The target, an ADF-H domain-containing protein from hard ticks (Ixodidae), poses a mixed chemical problem. Its site combines a strand whose backbone offers hydrogen bonds, a helix bearing oily side chains, and loops with polar and charged groups. A nanobody must cover the oily parts without stranding polar atoms.

Target sequence: MSSGVTVSNEAKTVYEEVKKDKKYRYIIYHIKDERVIDVETTAERSATYADFLEQLQNYKNECRYCVFDFPCLHPR

Starting nanobody: QVQLQESGGGLVQAGGSLRLSCAASRSISGLDAANWYRQPPGMQRELVATIAGDGGTNYADSVKGRFTISRDRARNTVYLQMNSLKPEDTGVYYCNAIIGDGPLGLHVVYWGQGTQVTVSS

The predicted pose of the binder on its target:
């Protein structure tokens, strides 16, 4: 039996929507039942890196997976 | 899979200094960013400082010029040097790290447990 987690079809689809289709700025995922990486939060292209970091505070003490497409990690 | 532990908090008089540490349980490759947040009593958690994997830093306006975030790769630790402390800096300080060690190239966000900082007037 595999020890790794699987990635849901929705999670794969929204990943492409960040990287290829530029629909979302970032996605935050969680692991459902220790087995499946699934979508928890999506953010629109208007979101900044600061917005992303502020959103992360809602998940304190719990790890999350994420994917993002920010033009700059540090606003000027 | 990675555990982060904050330390270095405590009681200090206004004008004093503290250095907080956020130690990782193993070597971190692929760090995207590490952050310090704080939660003042009765208030929402707020972002304080960020250090990117390439060394770039950013600070909340309220701490610019007083706080410095830095990273020691050999010790797998991120620091927050806090100088010229004010009572308004009182709160629980949390670190997190965003690391590209997840499946399919996903990033993982890891959190520490928090360390209390109290600045007396």
């Amino acid at each position: 039996m595999s020890s790794g987690v699987t990635v849901s079809n929705e999670a794969k689809t929204v990943y492409e929507e960040v990287k290829k289709d530029k629909k979302y700025r970032y996605i935050i995922y969680h692991i459902k039942d220790e087995r499946v990486i699934d979508v928890e939060t999506t953010a629109e292209r208007s979101a900044t890196y600061a917005d992303f970091l502020e959103q992360l505070q809602n998940y304190k003490n719990e790890c999350r997976y994420c994917v993002f497409d920010f033009p700059c990690l540090h606003p000027r | 899979q990675v555990q982060l532990q904050e330390s270095g908090g405590g009681l200090v008089q206004a004008g004093g200094s503290l250095r907080l540490s956020c130690a990782a349980s193993r070597s971190i490759s692929g760090l995207d960013a590490a952050n310090w947040y704080r939660q003042p009593p009765g208030m929402q958690r707020e972002l304080v400082a960020t250090i990117a994997g390439d060394g770039g830093t950013n600070y909340a306006d309220s701490v610019k010029g007083r706080f410095t975030i830095s990273r020691d790769r050999a010790r797998n630790t991120v620091y927050l040097q806090m100088n010229s402390l004010k009572p308004e800096d009182t709160g629980v300080y949390y670190c997190n790290a965003i690391i590209g060690d997840g499946p399919l190239g996903l990033h993982v966000v890891y959190w520490g447990q928090g360390t209390q900082v109290t600045v007396s007037s």

Numbering runs sequentially along each chain, and every edit is to the binder. The structures and changes in binding reported here are predicted, not measured.

Initially, the binder's CDR3 loop pairs backbone to backbone with target Arg64 and Cys66, while its framework covers the helix at target Leu53, Leu56 and Gln57. Each round is made from, and compared with, the working design, the best so far.

Asp32Arg with Asn96Ser would impair recognition of the target: true? True, and severely, by prediction. In CDR1, Asp32 rests on target Phe68; in CDR3, Asn96 grazes target Leu56. The variant has no reliable modelled position, so crowding by the long arginine is only a guess.

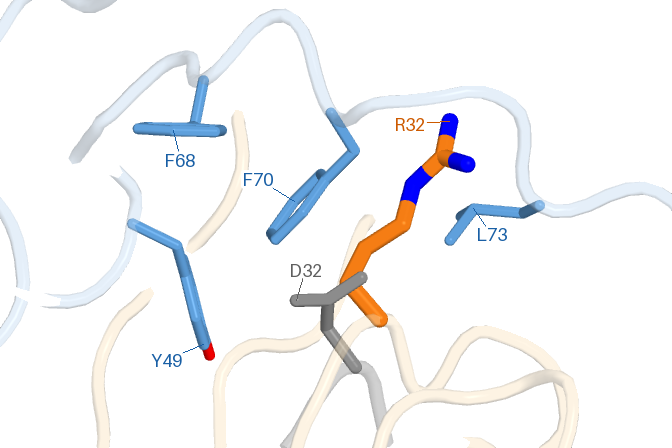
Asp32Arg near target Tyr49 and Phe68, with the old side chain gray, the new one orange and target residues blue. Each close-up shows one of several predicted models, with close polar atoms joined by dashes; the discussion ignores those that don't recur across predictions.

Are Ala33Ser, Ala52Phe, His107Tyr and Val109Ile bad news for binding? No, good news: predicted binding rises. Ser33 adds a hydroxyl that hydrogen-bonds to target Tyr49, which alanine only brushed. In CDR2, the new Phe52 lies against target Tyr49 and His74. Tyr107 keeps histidine's contacts with target Cys66 and Phe68, and the larger Ile109 extends its packing from target Leu56 to Arg64 and Cys66. Fuller packing and the new bond probably help, though no edit is isolated. All four enter the working design.

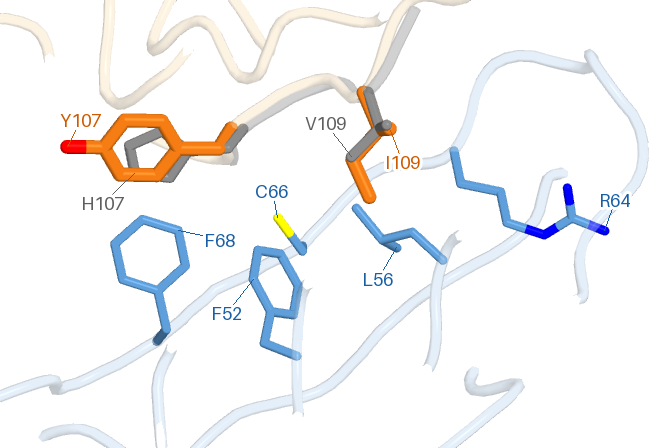
Val109Ile and His107Tyr with target Leu56, Arg64, Cys66 and Phe68.

Do Ser33Ile and Leu106Met reduce affinity? Yes, predicted affinity falls sharply. Isoleucine cannot make serine's hydrogen bond to target Tyr49, and flexible methionine replaces a CDR3 leucine nestled among target Tyr15, Tyr29, Ile37 and Tyr65. Either could matter, but no dependable complex emerges to tell.

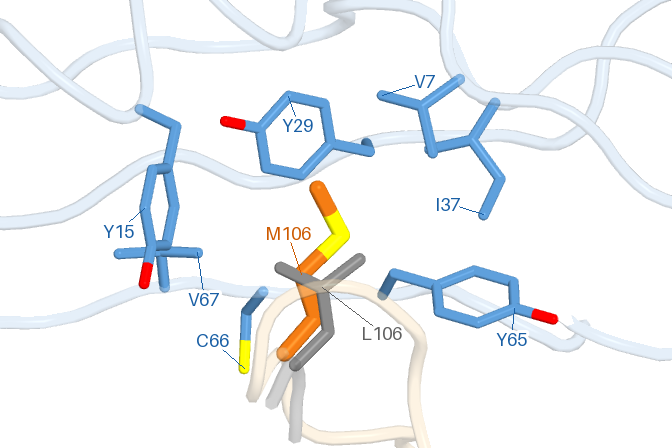
Leu106Met among target Tyr15, Tyr29, Ile37 and Tyr65.

In what direction, if any, would Asn35Asp and Asp54Asn move binding? Far downward, the prediction says. Asn35 sits on target Leu53, an oily neighbour for a new charge, and neutralising Asp54 removes its salt bridge to target Arg76. Both explanations are inferences, since the variant's placement is uncertain.

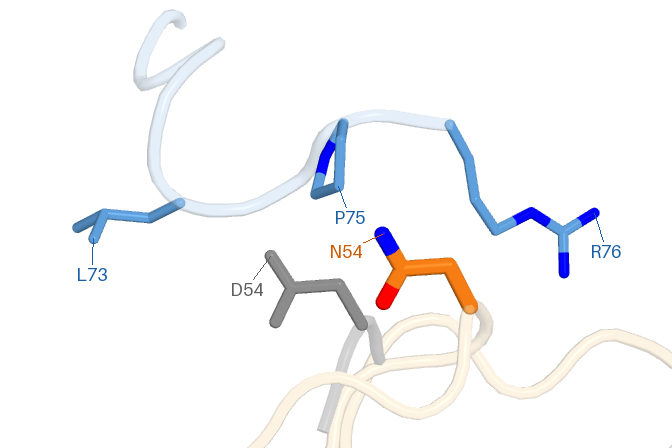
Asp54Asn near target Pro75 and Arg76.

Do Asp32Val, Phe52Gln, Thr57Val and Asn58Tyr give the target a stronger partner? No, a much weaker predicted one, with no trustworthy pose. Valine cannot keep Asp32's hydrogen bond to target Tyr49, and glutamine gives up the ring lying on target Tyr49 and His74. Binder positions 57 and 58 had little or no contact, so suspicion falls tentatively on the other two.

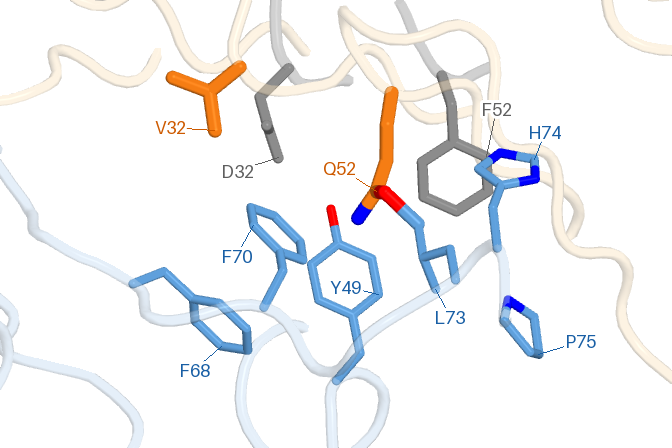
Asp32Val and Phe52Gln near target Tyr49, Phe68 and His74.

Would a variant with Leu106Phe and Tyr110Ile lose its grip? No, the modelled grip is about the same. Phe106 keeps target Tyr15 and reaches Val67 but leaves Tyr29, Ile37 and Tyr65. Ile110 only skims target Cys63, where tyrosine packed. These positions seem to tolerate some reshaping, and the working design stands.

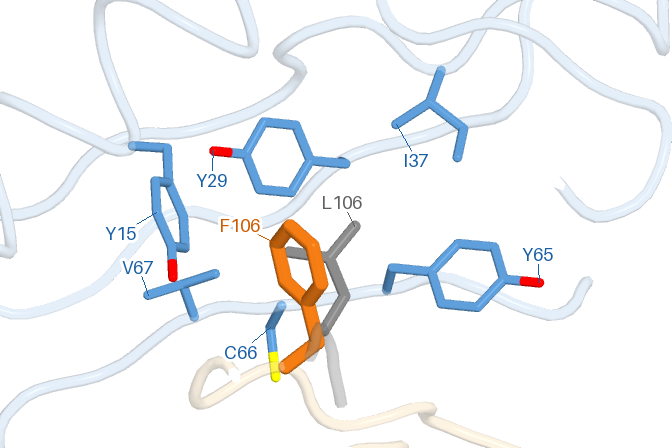
Leu106Phe with target Tyr15, Tyr29, Tyr65 and Val67.

Asn58Gly with Ile98Leu would impair recognition: true? True, predicted recognition suffers badly. Ile98 in CDR3 fits against target Phe52, Leu56 and Phe68, and leucine, though equally oily, branches differently. Glycine may loosen CDR2, where Asn58 brushed target Pro75. Without a credible complex, the cause stays open.

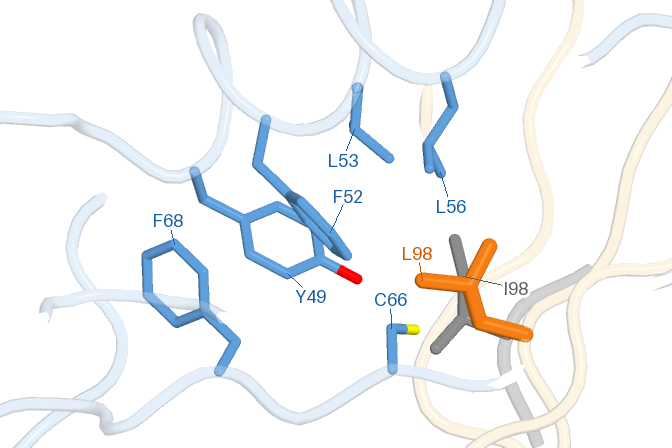
Ile98Leu with target Phe52, Leu56 and Phe68.

Are Gly56Tyr and Tyr110Gln bad news? No, binding is predicted to improve. Gly56 in CDR2 made no lasting contact, whereas tyrosine spreads its ring over target His74 and Arg76. Binder Asp54 exchanges its salt bridge to target Arg76 for a hydrogen bond to His74. Gln110 packs on target Cys63 as before, so the added ring is the likelier contributor, though unproven. Both edits join the working design.

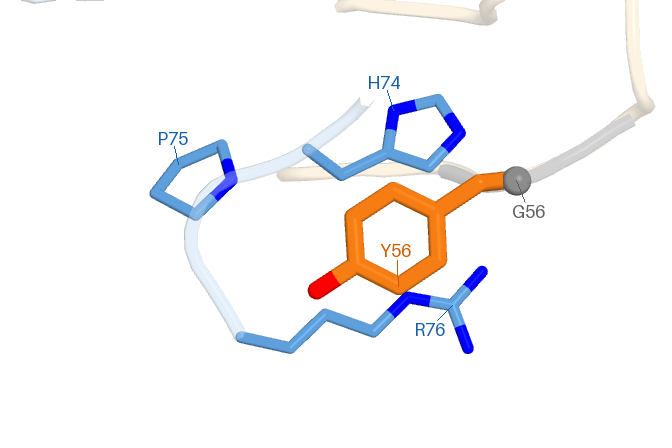
Gly56Tyr with target His74, Pro75 and Arg76.

Do Ser33Asn and Asn96Gln reduce affinity? Yes, steeply, in the prediction. Asn33 still hydrogen-bonds to target Tyr49 but no longer packs on it, and neighbouring binder Asp32 loses target Tyr49 and Phe68. The longer Gln96 merely grazes target Leu53 and Leu56. Keeping the hydrogen bond is apparently not enough when the fit around it slips.

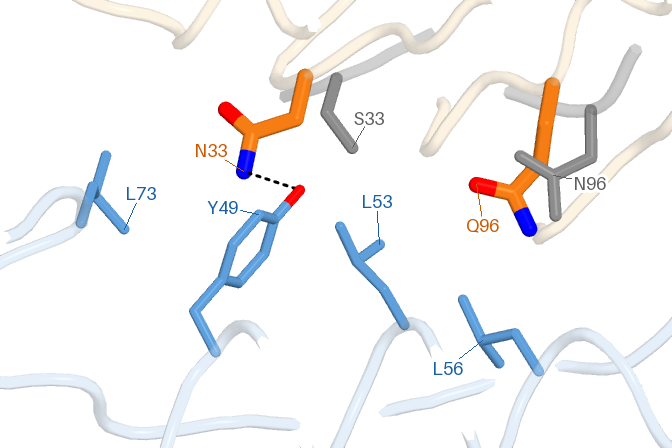
Ser33Asn and Asn96Gln near target Tyr49, Leu53 and Leu56.

Which way, if any, would Asp32Asn and Tyr107Glu move binding? Downward, as computed. Glu107 keeps the backbone bond to target Cys66 but loses the packing on Phe68, a ring that probably suits tyrosine better than a carboxylate. Asn32 also leaves target Phe68 and drops the hydrogen bond to Tyr49.

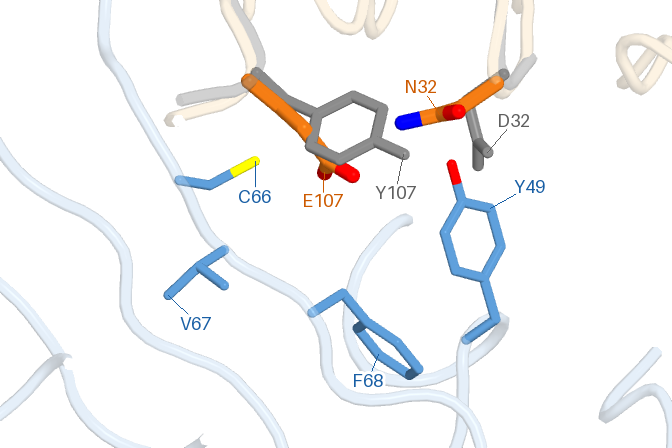
Tyr107Glu and Asp32Asn near target Tyr49, Cys66 and Phe68.

Do Asp54Glu, Tyr56Lys, Pro103Arg and Val108Ile make a stronger partner? No, a weaker one is predicted. Glu54 swaps the bond to target His74 for a salt bridge to Arg76, but Lys56 puts a positive charge beside that same arginine, where repulsion is plausible. Arg103 abandons proline's contact with target Tyr65, while Ile108 retains valine's. Binder Leu106 also slips off target Tyr15 and Tyr29.

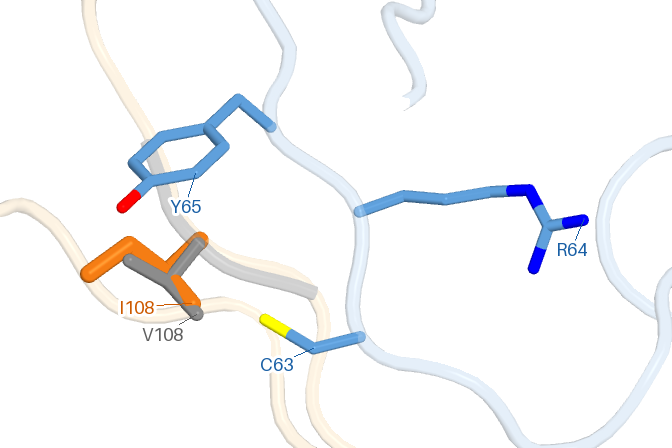
Val108Ile beside target Cys63, Arg64 and Tyr65.

Would Ser33Thr, Tyr56Met, Leu104Phe and Leu106Phe loosen the grip? Yes, the modelled grip loosens. Thr33 keeps its bond to target Tyr49 and adds Leu53, Phe104 adds target Ile37 to Val7, and Phe106 here retains leucine's partners. However, Met56 trades target His74 and Arg76 for Pro75, and binder Asp32 loses target Tyr49 and Phe68. The added oily contact seems not to compensate.

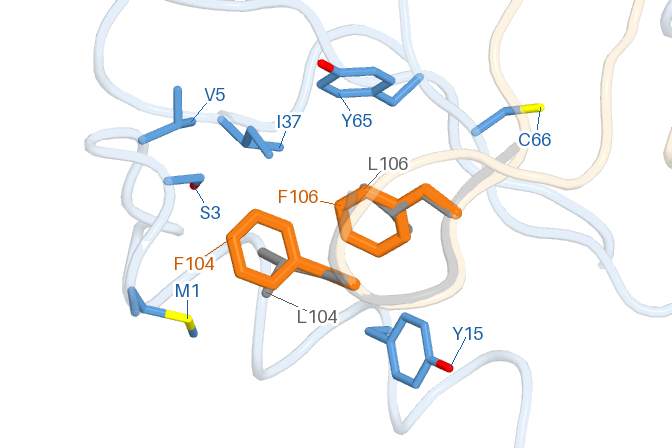
Leu106Phe and Leu104Phe near target Tyr15, Ile37 and Tyr65.

Tyr56His with Ile109Phe would impair recognition: true? True, with a large predicted loss. Phe109 keeps the backbone bond to target Arg64 but shifts from target Phe52 and Cys66 toward Ile28 and Tyr59, suggesting that a ring fits isoleucine's niche poorly. The smaller His56 holds target Arg76 but exchanges His74 for Pro75.

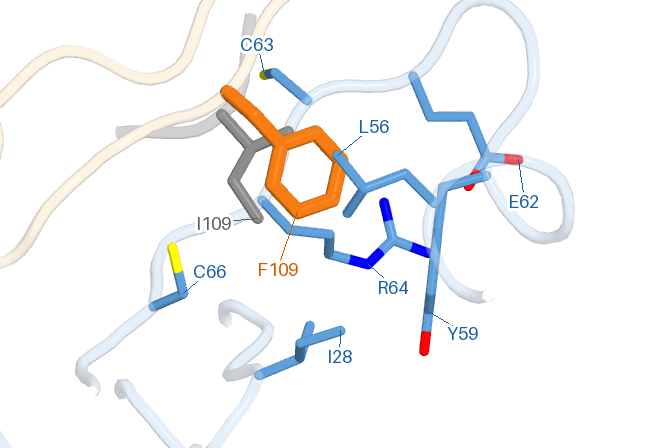
Ile109Phe among target Ile28, Leu56, Tyr59 and Arg64.

Are Asn35Asp and Tyr56Trp bad news? Yes, predicted binding suffers greatly. Asp35 withdraws from target Leu53, as a charge beside a hydrocarbon might, and the bulkier Trp56 keeps target His74 but loses Arg76. Asn35Asp has now accompanied two large drops, though never alone.

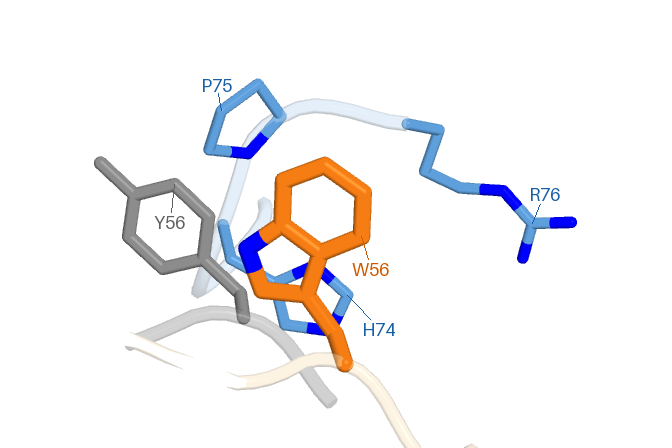
Tyr56Trp with target His74, Pro75 and Arg76.

Do Tyr56Gly and Tyr107Pro reduce affinity? Yes, the computed reduction is large. Glycine gives up the packing on target His74 and Arg76. Pro107 retains a backbone bond to target Cys66 but loses Phe68, and binder Asp32 comes away from target Tyr49 and Phe68. Removing both rings probably leaves too much surface uncovered.

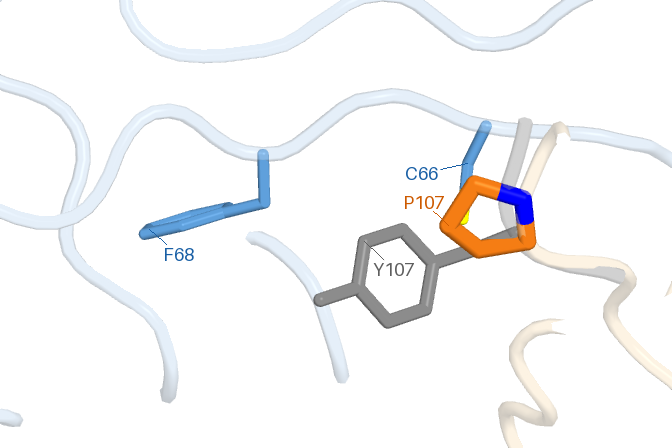
Tyr107Pro beside target Cys66 and Phe68.

Where would Tyr56Leu, Pro103Ala, Val108Ile and Ile109Asn move binding? Far downward, by prediction, with no convincing placement. Polar asparagine replaces an isoleucine packed against target Phe52 and Leu56, a likely cost. Yet leucine also removes the ring from target His74, and the other edits alter residues touching target Tyr65, so blame cannot be assigned.

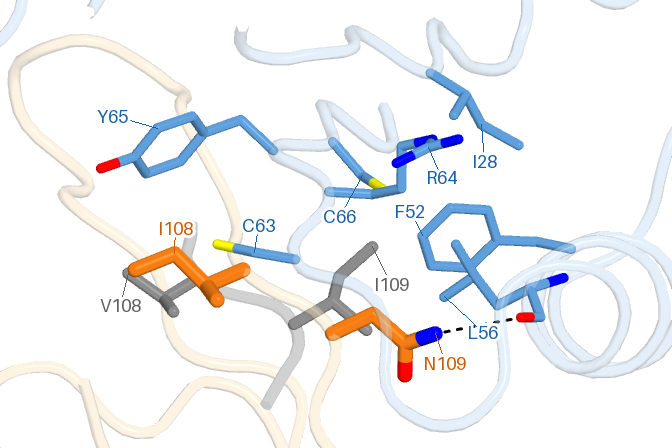
Ile109Asn and Val108Ile near target Phe52, Leu56 and Tyr65.

Do Phe52Ile and Ile109Leu make a stronger partner? No, a far weaker predicted one. Both remain hydrophobic, but position 52 loses its flat face against target Tyr49 and His74, and position 109 changes its branching beside target Leu56 and Cys66. Shape may matter as much as oiliness, although the pose is too uncertain to confirm it.

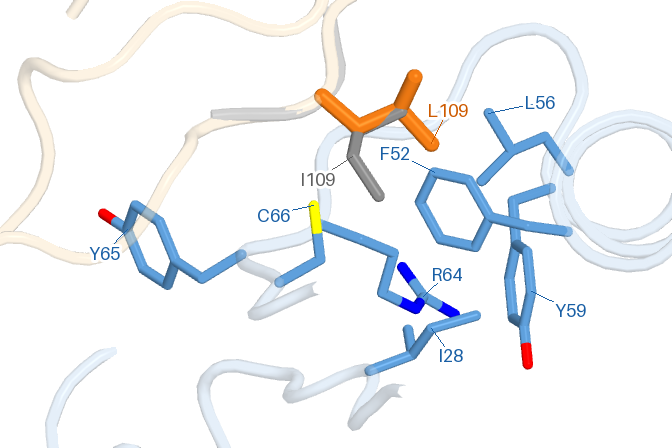
Ile109Leu among target Phe52, Leu56, Arg64 and Cys66.

Would Phe52Met and Gly105Asp cost the binder its grip? No, the predicted grip holds about steady. Met52 keeps target Tyr49 and swaps His74 for Pro75, so a pliable hydrophobic chain can apparently stand in for the ring. Asp105 in CDR3 grazes target Tyr15, where glycine had no stable contact. Neither edit is kept.

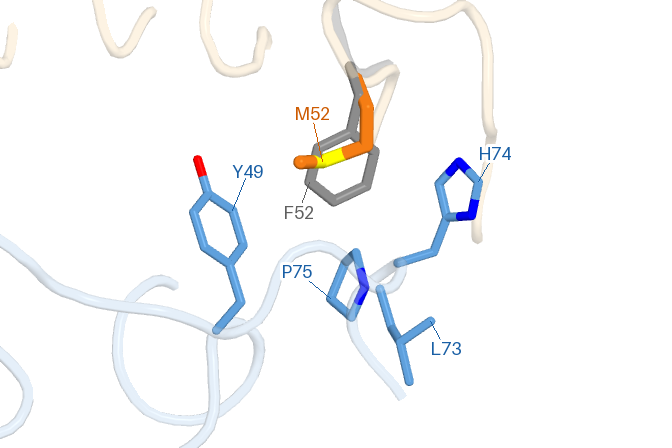
Phe52Met with target Tyr49, His74 and Pro75.

Asp32Ala with Gly105Asp would impair recognition: true? Not true; predicted recognition improves. Ala32 gives up the hydrogen bond to target Tyr49 and only lightly touches Tyr49, Phe68 and Leu73, while Asp105 again grazes target Tyr15. Binder Arg45 and Leu47 gain backbone bonds to target Gln57. A small, uncharged residue may suit this aromatic patch, but the contacts at the edited positions do not explain the gain, and neither edit is tested alone. Both are kept.

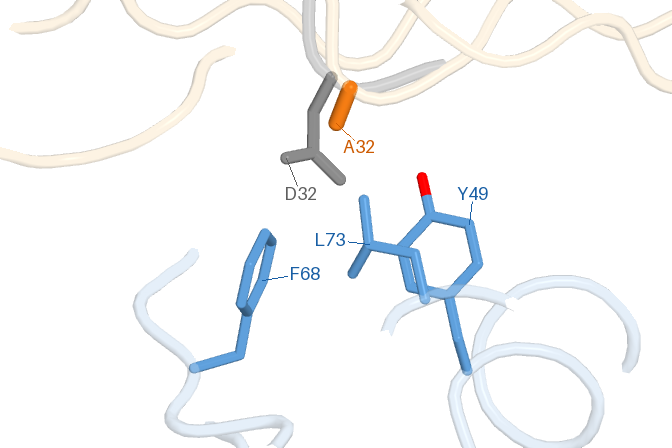
Asp32Ala near target Tyr49, Phe68 and Leu73.

This design is the best overall, predicted to bind far better than the start, with moderate confidence in its interface. It carries Asp32Ala, Ala33Ser, Ala52Phe, Gly56Tyr, Gly105Asp, His107Tyr, Val109Ile and Tyr110Gln.

Final nanobody: QVQLQESGGGLVQAGGSLRLSCAASRSISGLASANWYRQPPGMQRELVATIFGDGYTNYADSVKGRFTISRDRARNTVYLQMNSLKPEDTGVYYCNAIIGDGPLDLYVIQWGQGTQVTVSS

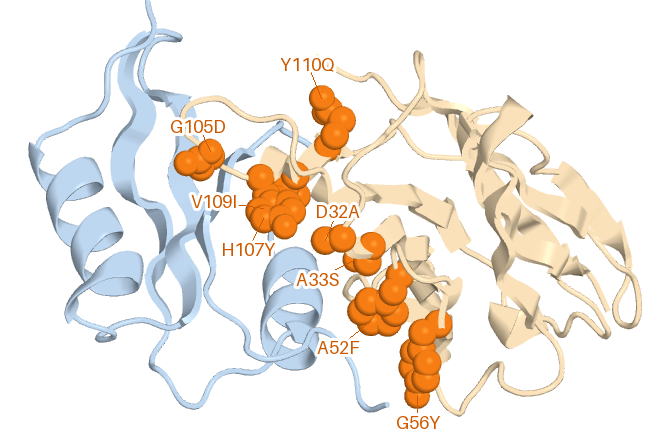
The whole final complex, with the target pale blue, the binder pale orange and side chains that differ from the start as orange spheres.

The predictions favor a binder that pairs its backbone with target Arg64 and Cys66 and fits closely around that strand: tyrosine at 107 over target Phe68, isoleucines at 98 and 109 against target Phe52, and leucine or perhaps phenylalanine at 106 by target Tyr15. Neutral Asn35 and framework Tyr37, Arg45, Leu47 and Trp111 hold the target's helix and adjoining loop. Around target Tyr49 and His74, the preferred binder residues are alanine at 32, serine at 33, phenylalanine or methionine at 52, aspartate at 54 and tyrosine at 56.

Because edits always came in groups, the cautions are tentative. The predictions argue against a charge next to target Leu53, a positive side chain beside target Arg76, enlarging binder positions 32 or 33, removing the tyrosines at binder positions 56 and 107, and replacing binder Ile98 or Ile109, even with leucine.